# Substitutions at the interface between a minibinder and PdtaR

The surface that this binder covers on PdtaR, a putative transcriptional regulatory protein from Planctomycetota, is built mostly from helices and loops, with charged and nonpolar side chains lying close together. The 81-residue minibinder meets it with two strands, a loop and its second helix.

Target sequence: MKRSLRIVIADDEADIRQGFRRLLCKLGCEVVGEAENGRDLIALCAAERPDLVITDVRMPEMSGIEAAKAISKNSAIPVIVVSSYERPDVEDCDFITDFLLKPICITELRAAISKAYDGAF

Starting binder sequence: SLKEKVKRKALKVIREYGVKPEDVKVVVRIAPGGEIAVLVSIKNPDKIPSEENEKRMYERIRQVRKEGEREFAERERAANQ

Modelled complex:
Amino acid sequence: MKRSLRIVIADDEADIRQGFRRLLCKLGCEVVGEAENGRDLIALCAAERPDLVITDVRMPEMSGIEAAKAISKNSAIPVIVVSSYERPDVEDCDFITDFLLKPICITELRAAISKAYDGAF
Amino acid sequence: SLKEKVKRKALKVIREYGVKPEDVKVVVRIAPGGEIAVLVSIKNPDKIPSEENEKRMYERIRQVRKEGEREFAERERAANQ
């Protein structure tokens, strides 16, 4: 029997996080933590040990890319990056499995999660 | 303003796909370099269109964003004359 994927999300916009919670719940995933910045994202990943991270690029204090790099040094947690703007200039980030442009539909999110976590659905 | 114009166009697309304004929040941001973000949050999951229509709707909203970015560039060129 498959368990729900445990996901941490990071975005500095509360309404966007609410939208992600709703989409992820509809996909049968569990949001175990929400961060508004990269530092909180790192702390949540250490505390919650999620199966997957979904993070925005531009957040206060520390970007999602910087946070993902820090997380990748201590774990194999895959990261999906979402962006409000065209694809960011990101290099040599094999721990980032997909880049999605907001707004994101459920079909795109399902595909990105399936790519990031084998056996997710 | 350009922000308001982009927001109105995005809301027009959303309504064409059957989502009423009270069921959605749209935020438009313009970065200093002229990149435009259109953030869409549908408040009630029962009001989200079919998967295919949601994809089509967001594709059209991305076109609105790109049109807005082109208009920003045109206005910036005019202002720098």

All structures and binding effects described here are computed, and none has been checked by experiment. Each candidate is made from the best design so far, called the template, and compared with it. Because substitutions arrive in groups, explanations that single one out are inferences.

## K25R, S41E and E54K

Upon K25R, S41E and E54K, the complex is predicted to form less readily. In the template, K25 forms a salt bridge with target D15, S41 grazes that residue, and E54 hydrogen-bonds to the backbone of target I106. The candidate has no reliable modelled position, but a glutamate at 41 may be repelled by the nearby aspartate.

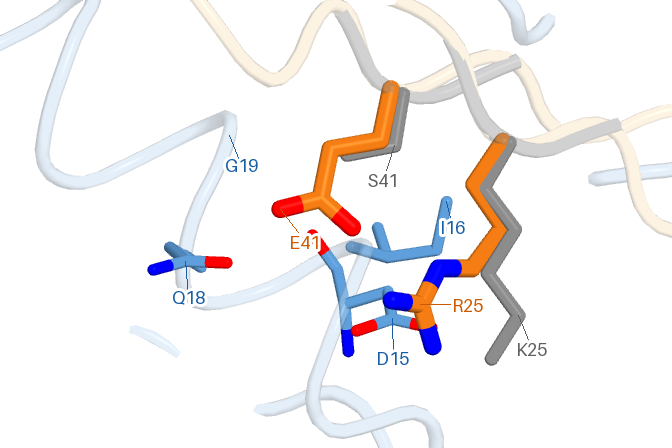
S41E and K25R overlaid on the template's pose near target D15, I16, Q18 and G19, with old side chains gray, new ones orange and target residues blue. Only one of the repeated predictions is pictured each time, with dashes for its possible hydrogen bonds; only those that persist from model to model count as bonds in the text.

## I36T, V40Y and E51T

In the I36T, V40Y, E51T variant, the binder's predicted hold is weaker. The template rests V40 against target P103, while E51 contacts target I106 and pairs with target R110. The new contacts are uncertain; tyrosine may crowd the proline, and the short, neutral threonine at 51 cannot form a salt bridge.

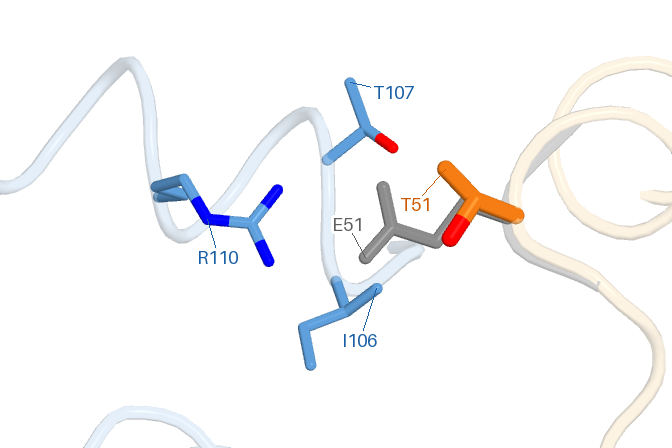
E51T overlaid on the template's pose, beside target I106, T107 and R110.

## I36S, A37F and E51Y

Computed binding after I36S, A37F and E51Y is reduced. Binder A37 originally sits against target S84 and Y85, which I36 only brushes. No dependable arrangement emerges for the candidate. Phenylalanine may not fit where a methyl group lay, and Y51 gives up the charge that paired with target R110.

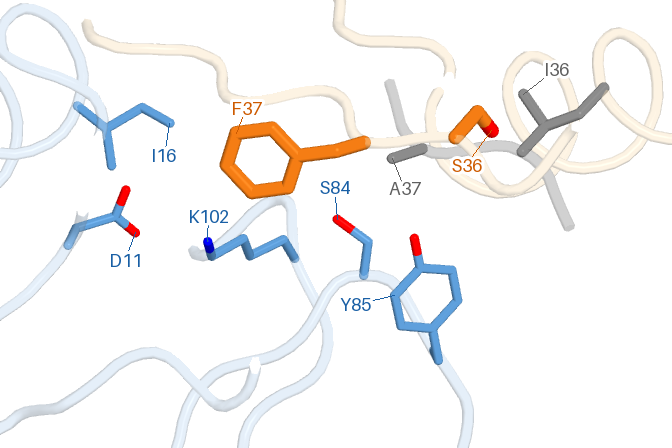
A37F and I36S with target D11, I16, S84, Y85 and K102.

## A31M, P45F and Y58L

If the binder undergoes A31M, P45F and Y58L, its complex is expected to form less readily. Three contact sites change together: A31 against target Y85, P45 against target R22, and Y58 across target P103, I104 and C105. With the candidate's placement unresolved, the contacts cannot show which matters.

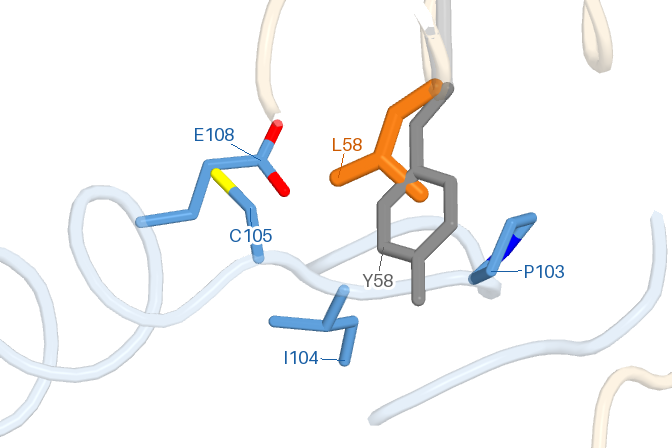
Y58L overlaid on the template's pose, near target P103, I104, C105 and E108.

## I36L, K43M and Y58E

With I36L, K43M and Y58E, modelled binding comes out weaker than for the template, and the docking is uncertain. I36 has little contact to lose, and K43 bonds to target R22 through its backbone, which methionine also offers. Y58E is therefore the likeliest liability, bringing a charge to the largely nonpolar target stretch from P103 to C105.

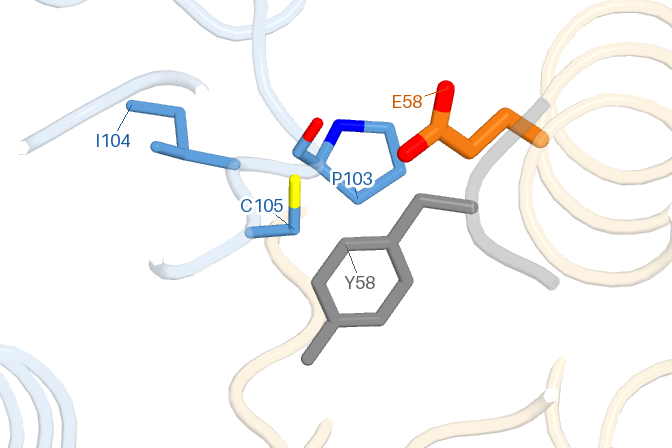
Y58E facing target P103, I104 and C105.

## V27I, L39E and E54Q

Upon V27I, L39E and E54Q, the complex is predicted to form more readily. I27 reaches target E13 and I16, where the shorter valine had no stable contact. L39 only skimmed target I16, S84 and K102; E39 lies against all three, hydrogen-bonding to the serine and forming a salt bridge with the lysine. Q54 preserves the contacts of E54.

The added interactions plausibly outweigh the loss of the bridge between binder K25 and target D15. All three substitutions enter the template.

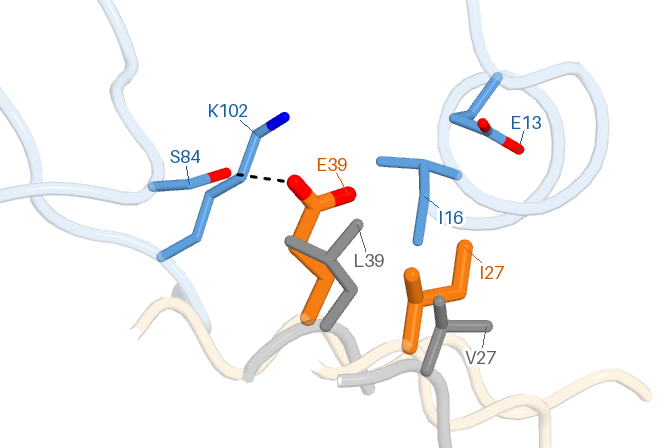
L39E and V27I among target E13, I16, S84 and K102.

## E39L, Q54E and E59A

In the E39L, Q54E, E59A variant, the predicted hold is much weaker, with no trustworthy bound structure. Two recent substitutions are reversed, while E59 has no lasting contact with the target. Leucine at 39 can bond to neither target S84 nor K102, which is the most direct explanation.

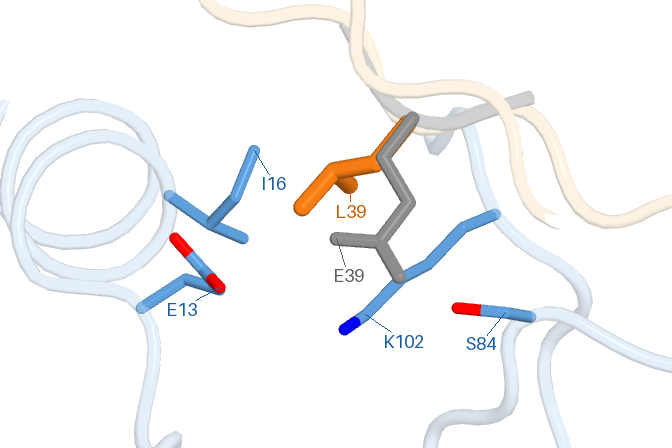
E39L overlaid on the template's pose, among target E13, I16, S84 and K102.

## E35Y, I42V and K43M

Computed binding after E35Y, I42V and K43M is reduced. Y35 only brushes target Y85, against which E35 rested, and V42 loses the backbone hydrogen bond to target R22. Binder R65 also loses its salt bridge with target E86. M43 keeps its backbone bond and adds contact with target Q18, and S41 gains a bond to target G19, but these apparently do not compensate.

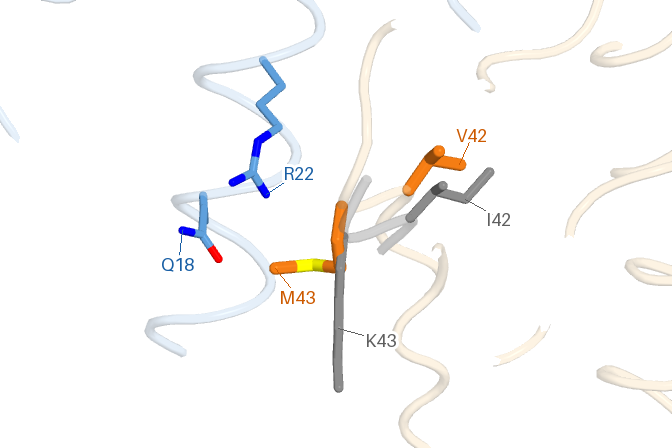
K43M and I42V beside target Q18 and R22.

## R29W, A37W and R62Q

If the binder undergoes R29W, A37W and R62Q, its complex is expected to form far less readily. In the template, R29 pairs with target E13, and R62 pairs with target E108 while bonding to the backbone of target L101 and P103. The candidate cannot be placed reliably, but both charges are gone, and W37 may collide with target S84 and Y85.

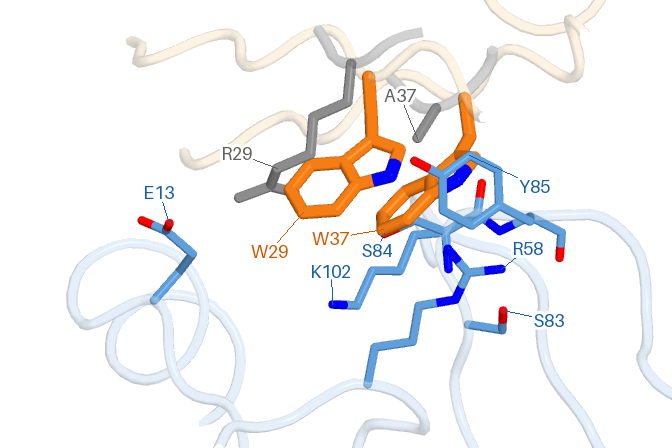
A37W and R29W overlaid on the template's pose, near target E13, R58, S84 and Y85.

## A31L, A37V and I42V

With A31L, A37V and I42V, modelled binding comes out weaker than for the template. Both alanines lie against target Y85, and I42 makes a backbone bond to target R22. Although the new geometry is unsettled, the result fits the idea that there is little spare room around the tyrosine ring.

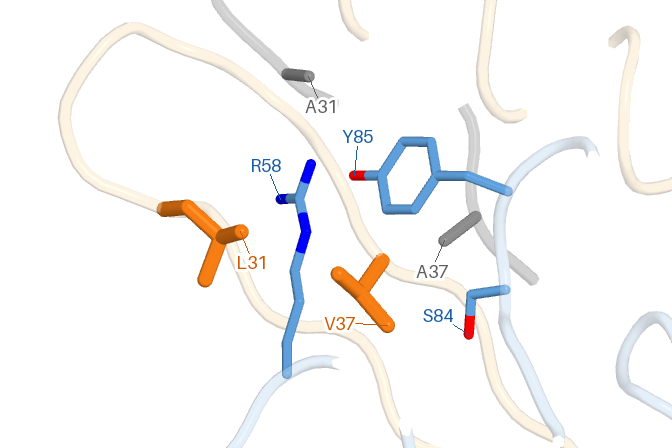
A37V and A31L near target R58, S84 and Y85.

## S41A and Y58V

Upon S41A and Y58V, the complex is predicted to form far more readily. A41 stays against target I16 but gives up serine's hydrogen bond to the backbone of target D15. V58 keeps contact with target P103 and C105 while releasing I104. Elsewhere, binder I48 meets target K26, and Q54 shifts its packing from target C105 to I106.

The direct contacts do not explain so large a gain; smaller side chains may let the surrounding surfaces settle together. Both substitutions are carried forward.

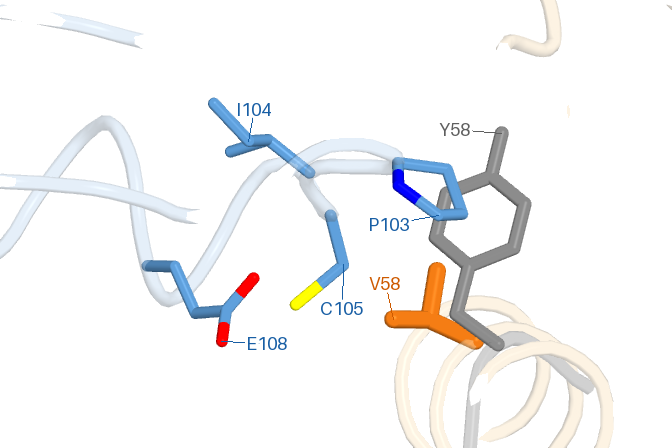
Y58V with target P103, I104, C105 and E108.

## E35Q and E51V

In the E35Q, E51V variant, the predicted hold is much weaker. Q35 lies against target Y85 just as E35 did. V51, however, touches target T107 in place of I106 and lacks the salt bridge to target R110. The changed contacts point to position 51, although removing the charge at 35 may contribute.

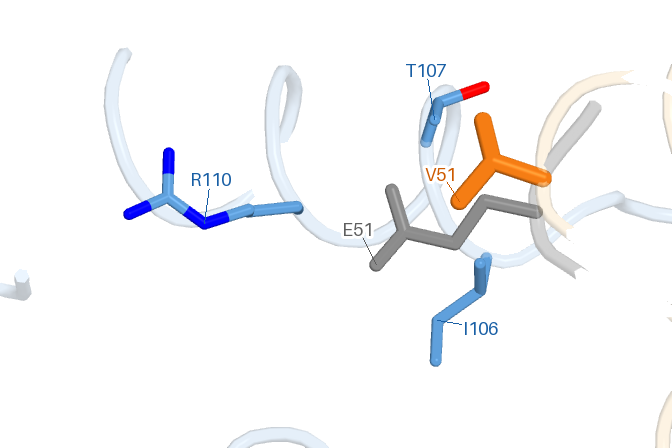
E51V beside target I106, T107 and R110.

## E39Q, I42T and R62E

Computed binding after E39Q, I42T and R62E is sharply reduced, and no clear binding mode remains. Q39 lacks the charge that paired with target K102, while E62 puts an acid where arginine engaged target E108 and nearby backbone. Either could be costly. The fate of the backbone bond from position 42 to target R22 is unknown.

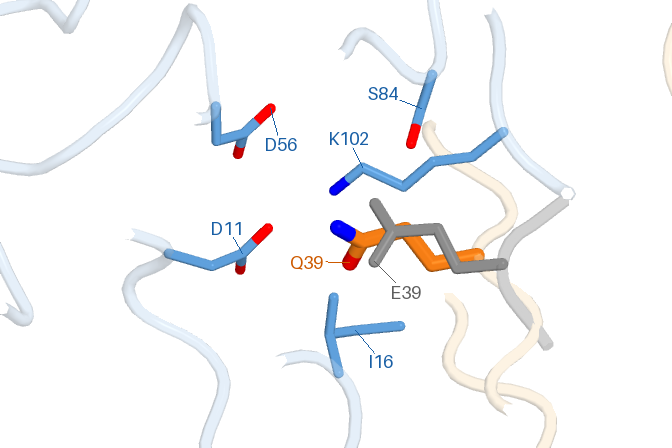
E39Q among target D11, I16, D56, S84 and K102.

## E39R and R65T

If the binder undergoes E39R and R65T, its complex is expected to form far less readily. E39 pairs with target K102 despite lying near the like-charged target D11. R39 instead bridges to target D11, D12 and D56, but brings its positive charge close to the lysine. T65 loses arginine's contacts with target E86 and L101.

Further salt bridges appear elsewhere, yet binder I48, V58 and R62 lose interactions with target K26, C105 and P103, respectively. Additional ion pairs need not make a better interface.

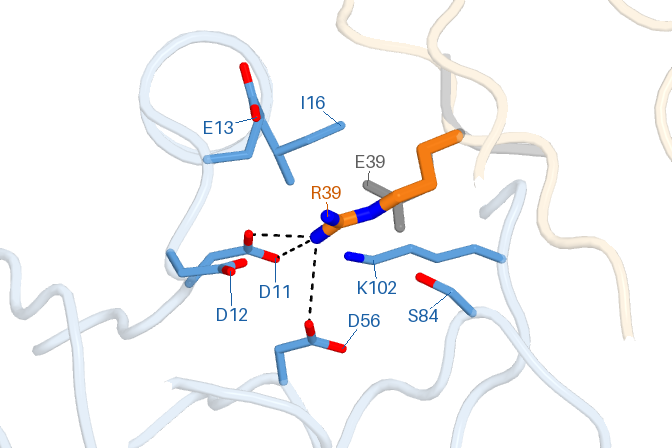
E39R surrounded by target D11, D12, D56, S84 and K102.

## V40S, K43Q and V58L

With V40S, K43Q and V58L, modelled binding comes out far weaker than for the template. Both valines rest on target P103, whereas K43 interacts through its backbone. The candidate's contacts cannot be read with confidence, but serine offers less nonpolar surface, and leucine may fit the proline less well than the compact valine.

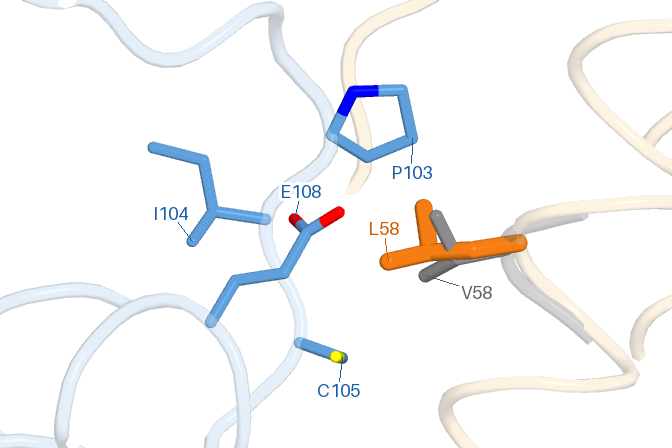
V58L near target P103, I104, C105 and E108.

## K20E, V38I and P45E

Upon K20E, V38I and P45E, the complex is predicted to form more readily. Position 20 has no stable contact before or after, and position 38 stays at the fringe of target K102 and P103. E45 now lies against target K26, which proline only grazed. An acid plausibly suits this basic patch, although no salt bridge is seen. All three substitutions join the template.

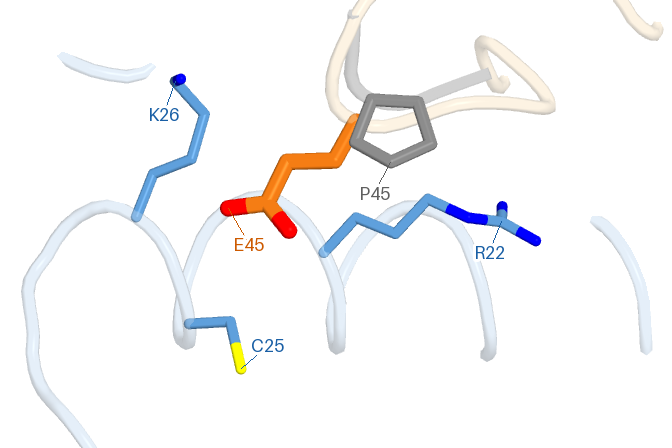
P45E beside target R22, C25 and K26.

## K25H and R29F

In the K25H, R29F variant, the predicted hold is much weaker. In this template, K25 and R29 form salt bridges with target D15 and E13, respectively. H25 still meets the aspartate, but with a hydrogen bond in place of the bridge, and F29 scarcely reaches target E13 or Y85. This acidic edge appears to favor positive partners.

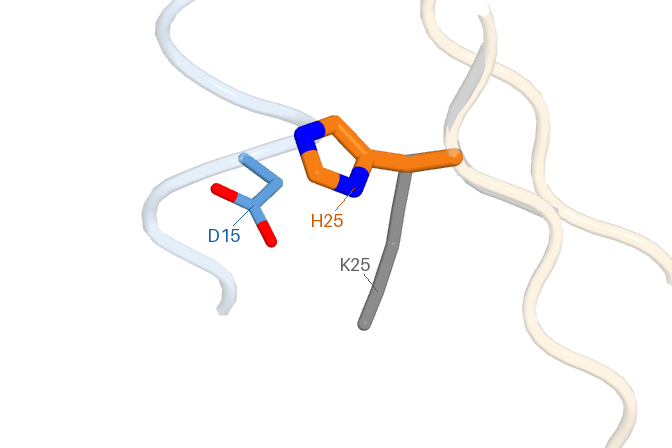
K25H facing target D15.

## V40T, E51D and K66R

Computed binding after V40T, E51D and K66R is essentially unchanged, and the template is retained. T40, similar to valine in shape, stays on target P103, and position 66 remains without stable contact. D51 keeps touching target I106 but loses the bridge to target R110, suggesting that this bridge is dispensable. Compensation is also possible, since binder K55 gains contact with target C105 as I48 leaves target L23.

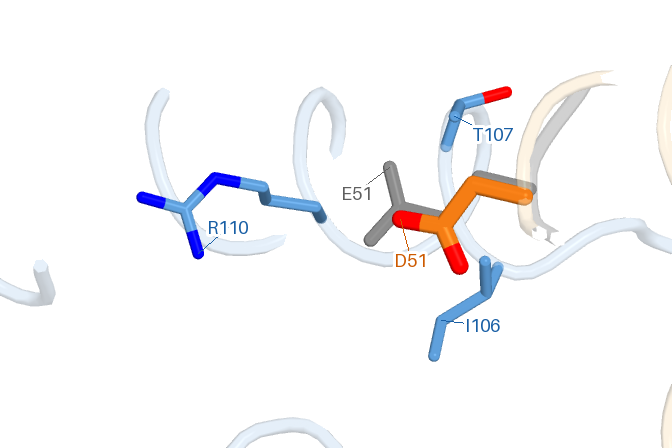
E51D beside target I106, T107 and R110.

## E39L and R70E

If the binder undergoes E39L and R70E, its complex is expected to form far less readily. L39 still fills the space by target I16, S84 and K102, but without the hydrogen bond or salt bridge. Binder I27 also loses contact with target I16, and E35 its bond to the backbone of target E86. As neither residue at 70 steadily touches the target, the polar interactions of E39 are probably the main loss.

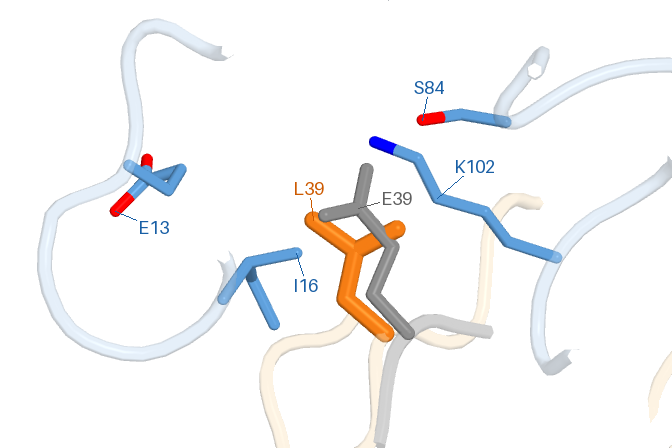
E39L among target E13, I16, S84 and K102.

## What this surface asks of a binder

The best design combines K20E, V27I, V38I, L39E, S41A, P45E, E54Q and Y58V, and its predicted binding is far better than that of the starting design.

Final binder sequence: SLKEKVKRKALKVIREYGVEPEDVKVIVRIAPGGEIAIEVAIKNEDKIPSEENQKRMVERIRQVRKEGEREFAERERAANQ

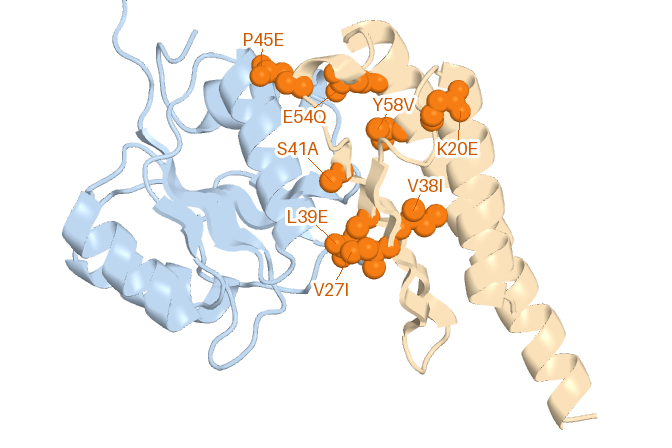
The whole final complex, with the target pale blue, the binder pale orange and side chains that differ from the start as orange spheres.

The predictions favor glutamate at binder position 39, engaging target S84 and K102; every candidate that replaces it with leucine, glutamine or arginine fares far worse. They also favor keeping the basic binder residues K25, R29, R62 and R65 opposite target D15, E13, E108 and E86, respectively, with an acid at 45 beside target K26.

Among nonpolar contacts, the models prefer compact side chains: alanines at 31 and 37 against target Y85, alanine at 41 alongside I27 on target I16, and valines at 40 and 58 on target P103, with threonine apparently tolerated at 40. Binder Q54 and an acid at 51 cover target I106, while the backbone at 42 and 43 holds target R22.

The predictions disfavor added bulk near target Y85, leucine or glutamate at 58, and removing or reversing the binder's paired charges. Each of these preferences is inferred from substitutions made in combination.